The target was a bacterial DUF4372 domain-containing protein, possibly a single domain of it.

Target sequence: MIMPTKHTHFSESLLGFGGYLLKMINSKRTVDSLWNEYQKDLSRKNYTAKHNFDNFLLTLVFLHSVGAIEERGGGVVKCS

Starting nanobody binder, numbered sequentially along the chain: QVQLVESGGGVVQPGRSLRLSCAASGFTIKGYAMGWYRQAPGKQRELVASILFLGSKTNYADSVKGRFTISRDNSKNTMYLQMNSLKPEDTAVYYCAKILDIDNPEYNYWGQGTQVTVSS

All structures and changes in binding were computed predictions, and none was checked by experiment.

Step 1 made the binder edits Tyr32→Ile/Leu100→Ile. Tyr32, in CDR1, lay against target Val31, Asp32 and Phe53 and hydrogen-bonded to that aspartate, while Leu100, in CDR3, only grazed target Thr30, Gly73 and Gly74. The pair was predicted to diminish binding, and the starting design was retained. The variant could not be placed reliably on the target. Loss of the tyrosine's contacts was a plausible cause, although the edits were not separated.

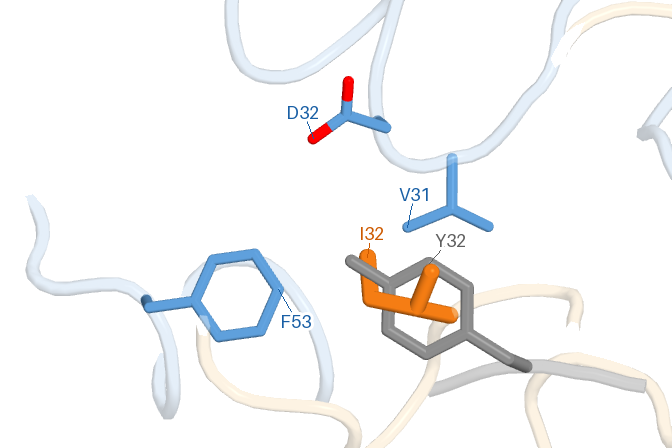
Tyr32→Ile, with the old side chain in gray, the new one in orange, and target Val31, Asp32 and Phe53 in blue. These views use one predicted model apiece and draw its polar contacts as dashes; the discussion ignores those that don't recur across predictions.

Step 2, Tyr32→Trp, changed only the tyrosine that covered target Val31, Asp32 and Phe53. Predicted binding diminished, and the edit was dropped. No dependable bound structure emerged. Tryptophan is larger and lacks the hydroxyl, so the site probably required more than an aromatic ring alone.

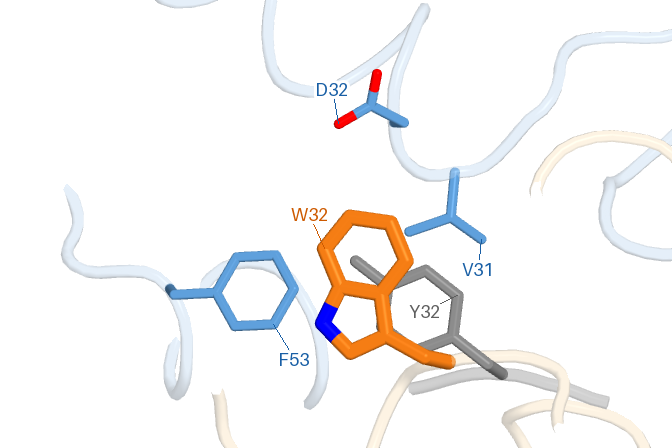
Tyr32→Trp beside target Val31, Asp32 and Phe53.

In step 3, Asp101→Tyr replaced a CDR3 residue that formed a salt bridge with target Lys28. This was predicted to diminish binding and was not kept. The new contacts were uncertain, but a neutral tyrosine cannot pair its charge with a lysine, which may explain the loss.

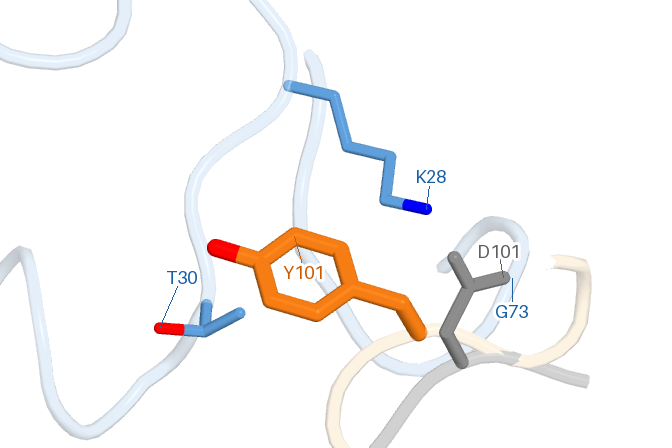
Asp101→Tyr near target Lys28, Thr30 and Gly73.

Step 4 introduced Leu54→Lys in CDR2. The leucine nestled among target Leu60, Val61, His64, Ile69 and Glu71, with a backbone hydrogen bond to the glutamate. The edit was predicted to diminish binding greatly and was discarded. Although the variant had no reliable placement, burying a charge in this largely nonpolar patch was likely to be costly.

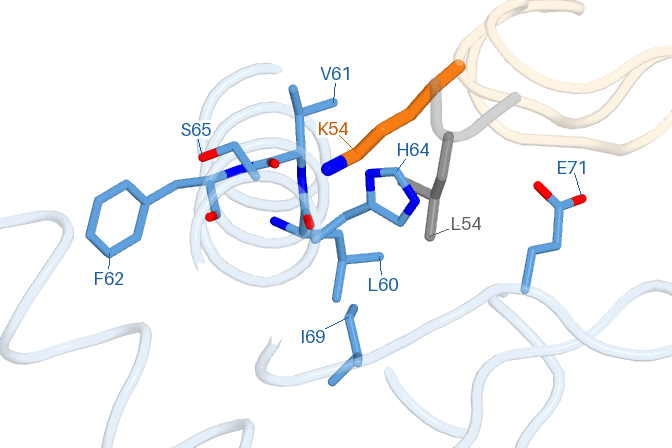
Leu54→Lys laid onto the earlier design's pose, with target residues including Leu60, Val61, His64, Ile69 and Glu71.

Step 5 tested Phe53→His in the binder's CDR2, where the phenylalanine contacted target Val31 and Glu71 and its backbone hydrogen-bonded to the latter. Computed binding diminished sharply, leaving the starting design in place. The complex could not be modelled with confidence. The smaller, more polar histidine ring was presumably a poorer partner for the target's valine.

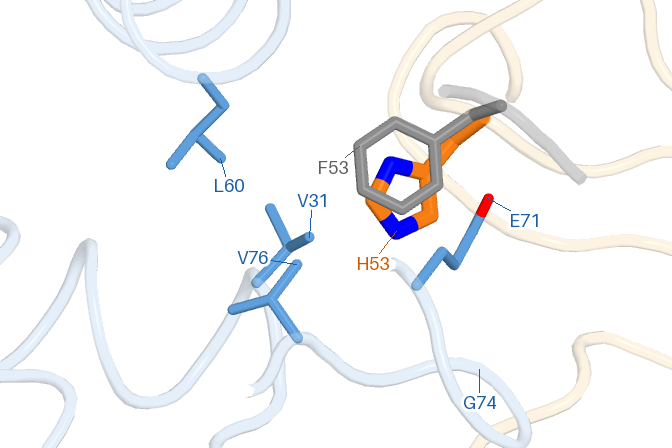
Phe53→His among target Val31, Leu60, Glu71, Gly74 and Val76.

Step 6, Gly31→Asp, altered a CDR1 glycine that lightly brushed target Val31 and Leu57. It was predicted to diminish binding markedly and was set aside. With no trustworthy bound structure, one could only infer that a charged side chain fitted poorly so close to nonpolar target residues, or that the loop needed glycine's flexibility.

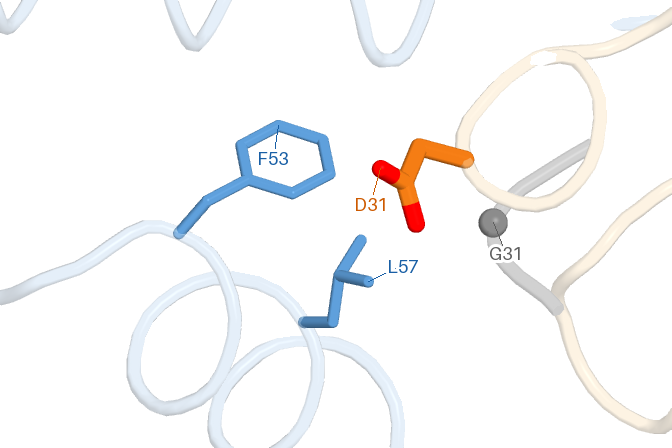
Gly31→Asp near target Phe53 and Leu57.

Step 7 made Ile29→Phe at a CDR1 position with no persistent target contact. The edit was predicted to boost binding, and the variant became the best design so far. The phenylalanine made no lasting contact either. Elsewhere, binder Asp103 gained a salt bridge to target Lys28, while the bridges from binder Lys30 to target Asp54 and from binder Lys98 to target Asp32 disappeared. Direct contacts did not explain the gain, though the larger side chain may have changed how the loop sat.

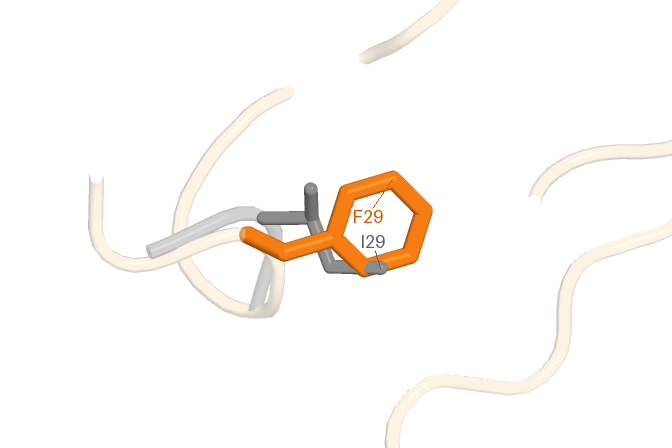
Ile29→Phe, with no target residue close enough to be drawn.

In step 8, Phe53→Ile replaced the binder ring that rested on target Val31 and Glu71. Binding was predicted to diminish, so the phenylalanine stayed. Isoleucine preserved both the packing and the backbone hydrogen bond at target Glu71 but no longer engaged target Val31. Hydrophobicity without the ring's reach appeared insufficient.

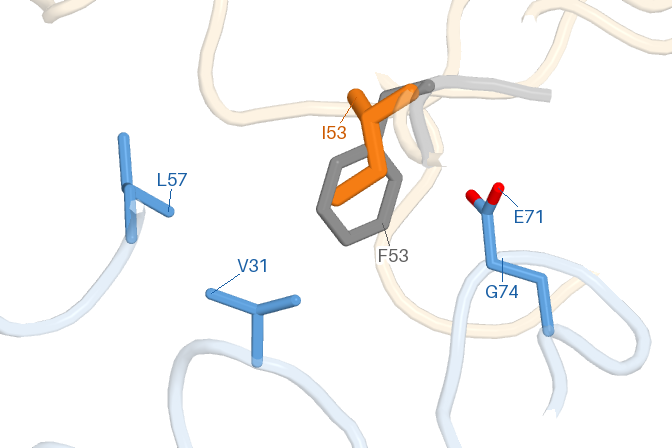
Phe53→Ile with target Val31, Leu57, Glu71 and Gly74.

Step 9 combined Phe53→His/Gly55→Glu in CDR2. The phenylalanine contacted target Val31 and Glu71, and the glycine skimmed target His64 and Glu71. Together the edits were predicted to diminish binding strongly, and neither was retained. No reliable arrangement was found. The histidine had already been damaging alone, so any added repulsion between the new glutamate and target Glu71 remained conjecture.

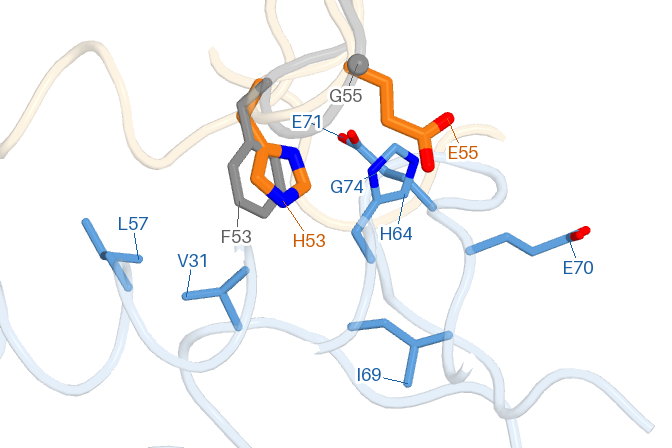
Phe53→His/Gly55→Glu laid onto the earlier design's pose, with target residues including Val31, His64, Glu70 and Glu71.

Step 10 made Phe53→Tyr/Leu54→Ser. The phenylalanine met target Val31, the leucine met target Leu60, Val61 and His64, and both engaged target Glu71. Predicted binding diminished greatly, and the pair was rejected. The resulting contacts could not be assigned. Both edits added polarity against a mostly hydrophobic surface, a likely penalty that could not be apportioned between them.

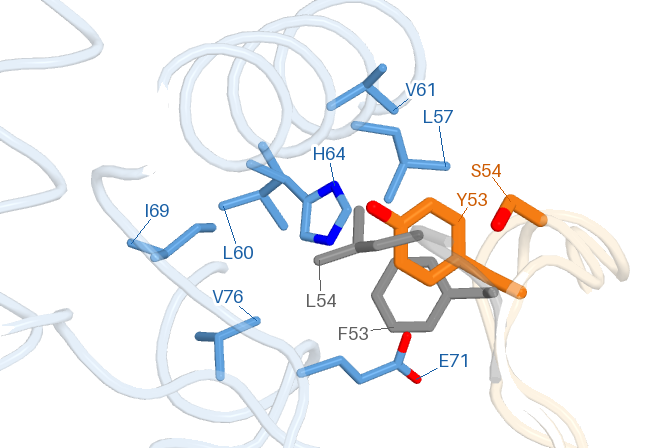
Phe53→Tyr/Leu54→Ser laid onto the earlier design's pose, with target residues including Leu60, Val61, His64 and Glu71.

Step 11, Leu52→Thr, changed a CDR2 residue that leaned on target Glu71. A boost in binding was predicted, and the edit was carried forward alongside Phe29. Threonine kept the contact with the glutamate, and binder Phe53 now also reached target Leu60. The smaller side chain may have let the neighbouring ring settle further into the hydrophobic patch.

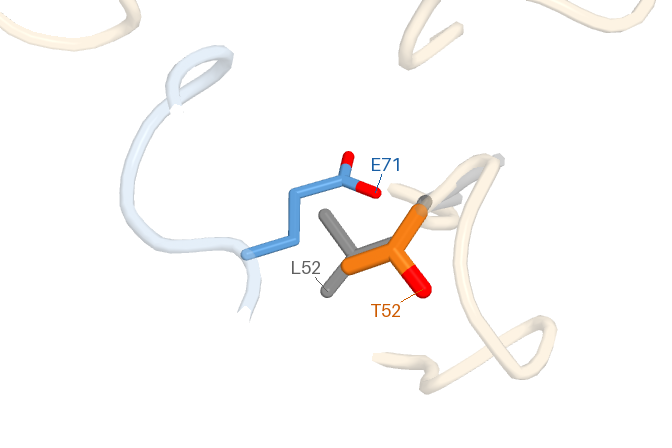
Leu52→Thr beside target Glu71.

Step 12 paired edits in CDR1 and CDR3, Lys30→Arg/Leu100→Asn. The lysine lay against target Leu57, while the leucine had only glancing contact with target Thr30, Asp32, Gly73 and Gly74. The pair was predicted to boost binding, and both edits entered the best design so far. Arginine retained target Leu57 and formed a salt bridge with target Asp54, and asparagine settled against target Thr30. The restored charge pair, the better seated polar residue, or both could have been responsible.

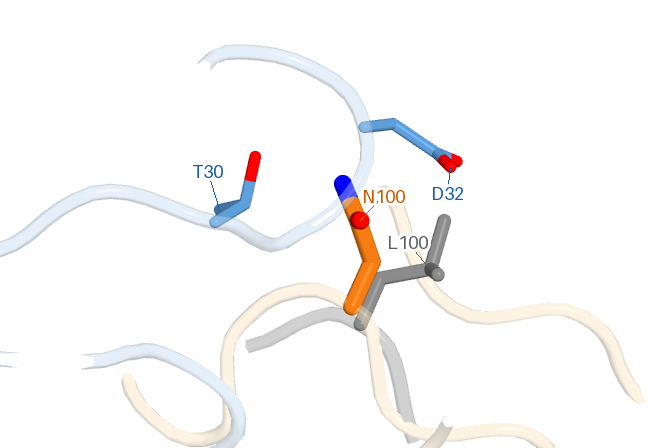
Leu100→Asn near target Thr30 and Asp32.

In step 13, Phe53→Met replaced the binder ring that now spanned target Val31, Leu60 and Glu71. The edit was predicted to diminish binding substantially and was dropped. Methionine kept only the packing against target Leu60 and the backbone hydrogen bond to target Glu71. Binder Tyr32 and Leu54 also lost target Val31 and Val61, respectively. New hydrogen bonds from binder Thr52 and Ser56 to target Glu71, and a salt bridge from binder Lys57 to target Glu70, apparently could not offset the lost nonpolar contact.

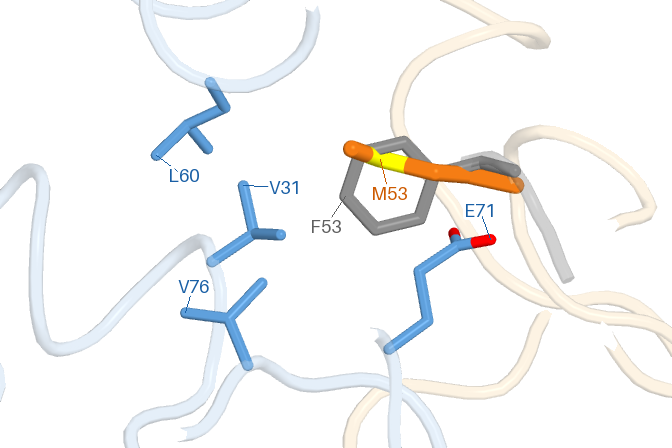
Phe53→Met among target Val31, Leu60, Glu71 and Val76.

Step 14 tested Arg30→Lys/Asn100→Tyr. The arginine paired with target Asp54 and touched target Leu57, and the asparagine contacted target Thr30. Computed binding diminished steeply, so both earlier residues stayed. Lysine kept the leucine contact without the salt bridge, and tyrosine merely brushed the surface. Binder Tyr32 lost target Val31, although CDR2 gained contacts with target Glu71 and Val76. Weaker interactions at either edited position could have accounted for the result.

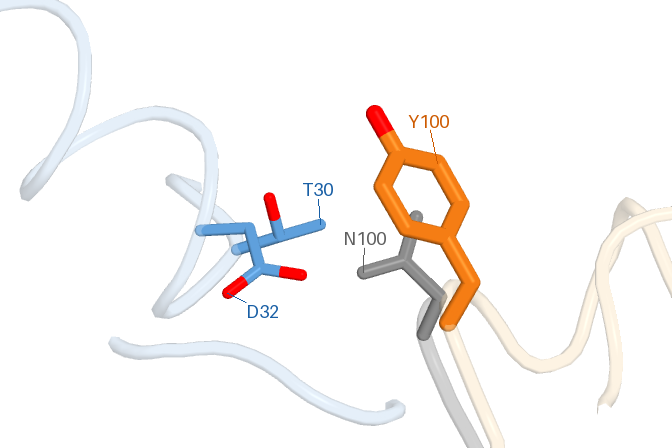
Asn100→Tyr near target Thr30 and Asp32.

Step 15, Tyr107→Asp, changed a CDR3 residue that had no stable contact with the target. Predicted binding was essentially unchanged, and the edit was not adopted. Aspartate likewise made no consistent contact, suggesting that this position contributed little to the interface.

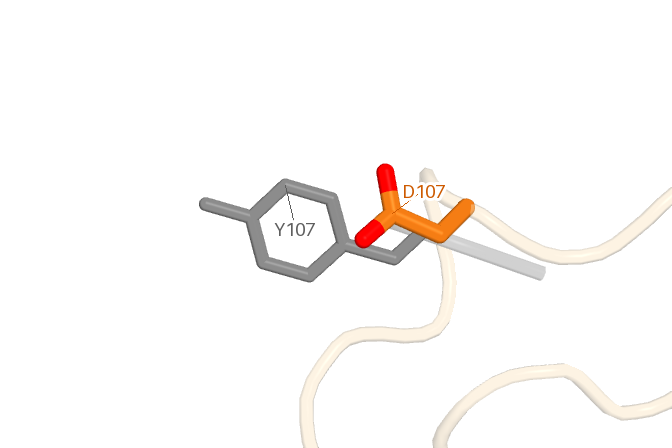
Tyr107→Asp, with no target residue near enough to be shown.

Step 16 made Phe53→Tyr/Leu54→Phe. The original phenylalanine touched target Val31 and Leu60, the leucine touched target Val61 and His64, and each lay against target Glu71 with a backbone hydrogen bond to it. This combination was predicted to diminish binding greatly and was discarded. Tyrosine instead contacted target Val61 and hydrogen-bonded to the backbone of target Leu57, while the new phenylalanine spread over target Leu60, Val61, His64, Glu71 and Val76. Neither kept its backbone bond to the glutamate, suggesting that the added bulk had displaced the loop.

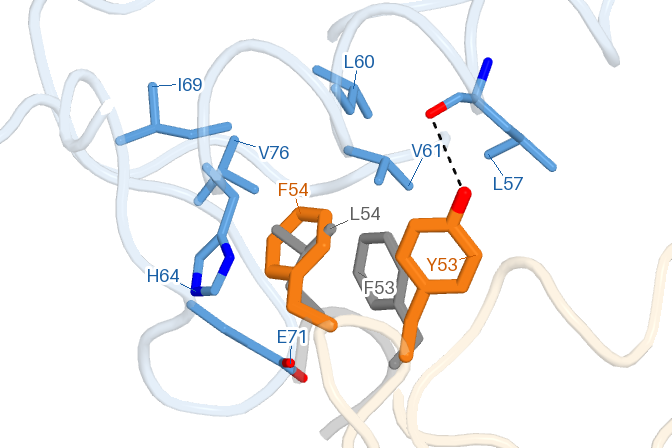
Phe53→Tyr/Leu54→Phe with target residues including Leu57, Leu60, Val61, His64, Glu71 and Val76.

In step 17, Asp101→Glu lengthened a binder side chain that was salt-bridged to target Lys28. Binding was predicted to diminish sharply, and aspartate was retained. Glutamate preserved the bridge, but binder Asp103 lost its own bridge to the same lysine, while CDR2 gained contacts with target Glu71 and Val76. The extra methylene may have disturbed the arrangement of acids around the lysine, though the contacts only partly explained so large an effect.

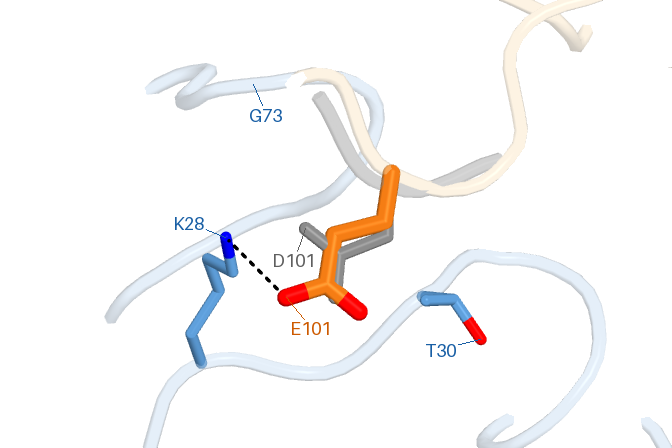
Asp101→Glu near target Lys28, Thr30 and Gly73.

Step 18 combined Phe29→Ile/Ile102→Gly. The phenylalanine had no persistent target contact, whereas Ile102, in CDR3, rested on target Gly73 and shared a backbone-to-backbone hydrogen bond with it. The edits were predicted to diminish binding heavily and were not kept. Glycine preserved the hydrogen bond but lost the packing. Binder Phe53 also lost target Leu60, while binder Lys98 regained its bridge to target Asp32. Reversal of the step 7 edit and a barer, more flexible CDR3 were both plausible causes.

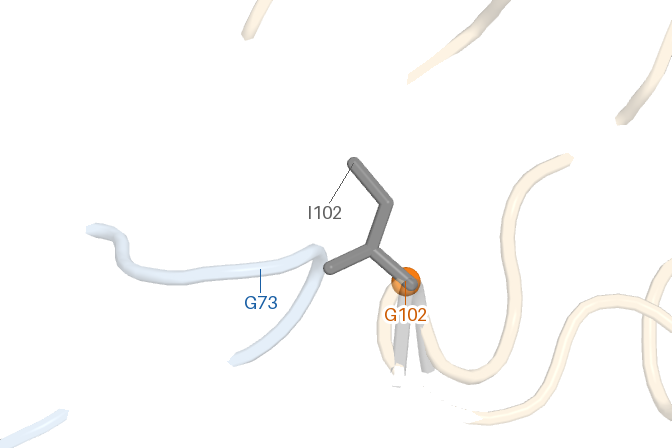
Ile102→Gly beside target Gly73.

Step 19 tested Leu54→Ser alone, replacing the binder side chain that lay against target Val61, His64 and Glu71. Predicted binding diminished greatly, and leucine was kept. Serine retained the backbone hydrogen bond to the glutamate and added a side-chain bond, but lost the leucine's packing. Among other shifts, binder Arg30 lost its bridge to target Asp54, and binder Phe53 exchanged target Val31 for target His64. As with lysine, a polar residue seemed unable to replace this hydrophobic anchor.

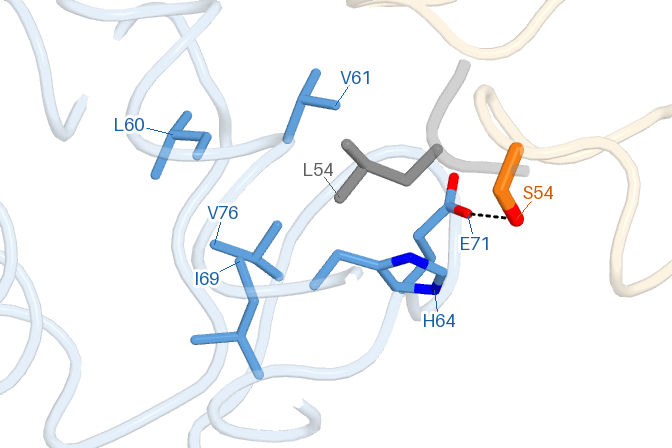
Leu54→Ser among target Leu60, Val61, His64, Ile69, Glu71 and Val76.

The best design overall came from step 12 and carried Ile29→Phe/Lys30→Arg/Leu52→Thr/Leu100→Asn. Together these edits were predicted to boost binding greatly over the starting design, and the interface was modelled with moderate confidence.

Final sequence: QVQLVESGGGVVQPGRSLRLSCAASGFTFRGYAMGWYRQAPGKQRELVASITFLGSKTNYADSVKGRFTISRDNSKNTMYLQMNSLKPEDTAVYYCAKINDIDNPEYNYWGQGTQVTVSS

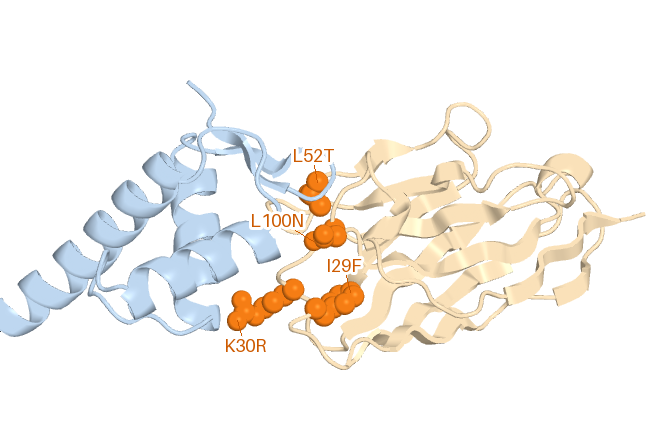
The whole final complex, with the target in pale blue, the binder in pale orange and the side chains that differ from the start as orange spheres.

Against this target, the predictions favored a hydrophobic CDR2 anchor, with binder Phe53 and Leu54 covering target Val31, Leu60, Val61 and His64 and their backbones bonded to target Glu71. Beside them, threonine was preferred to leucine at binder position 52. In CDR1, they favored Tyr32 for its packing and its hydrogen bond to target Asp32, glycine over aspartate at position 31, and Phe29, which probably acted indirectly. Binder Arg30, facing target Asp54, and binder Asn100, facing target Thr30, were favored as a pair. In CDR3, the preferred arrangement placed Asp101 and Asp103 around target Lys28 and Ile102 against target Gly73.

The predictions disfavored every replacement tried for binder Phe53, polar or charged residues at binder position 54, and enlarging both at once. They also disfavored tryptophan at binder position 32 and tyrosine or even glutamate at binder position 101. Extra hydrogen bonds to target Glu71 did not rescue predicted binding in variants that had lost hydrophobic packing or a salt bridge.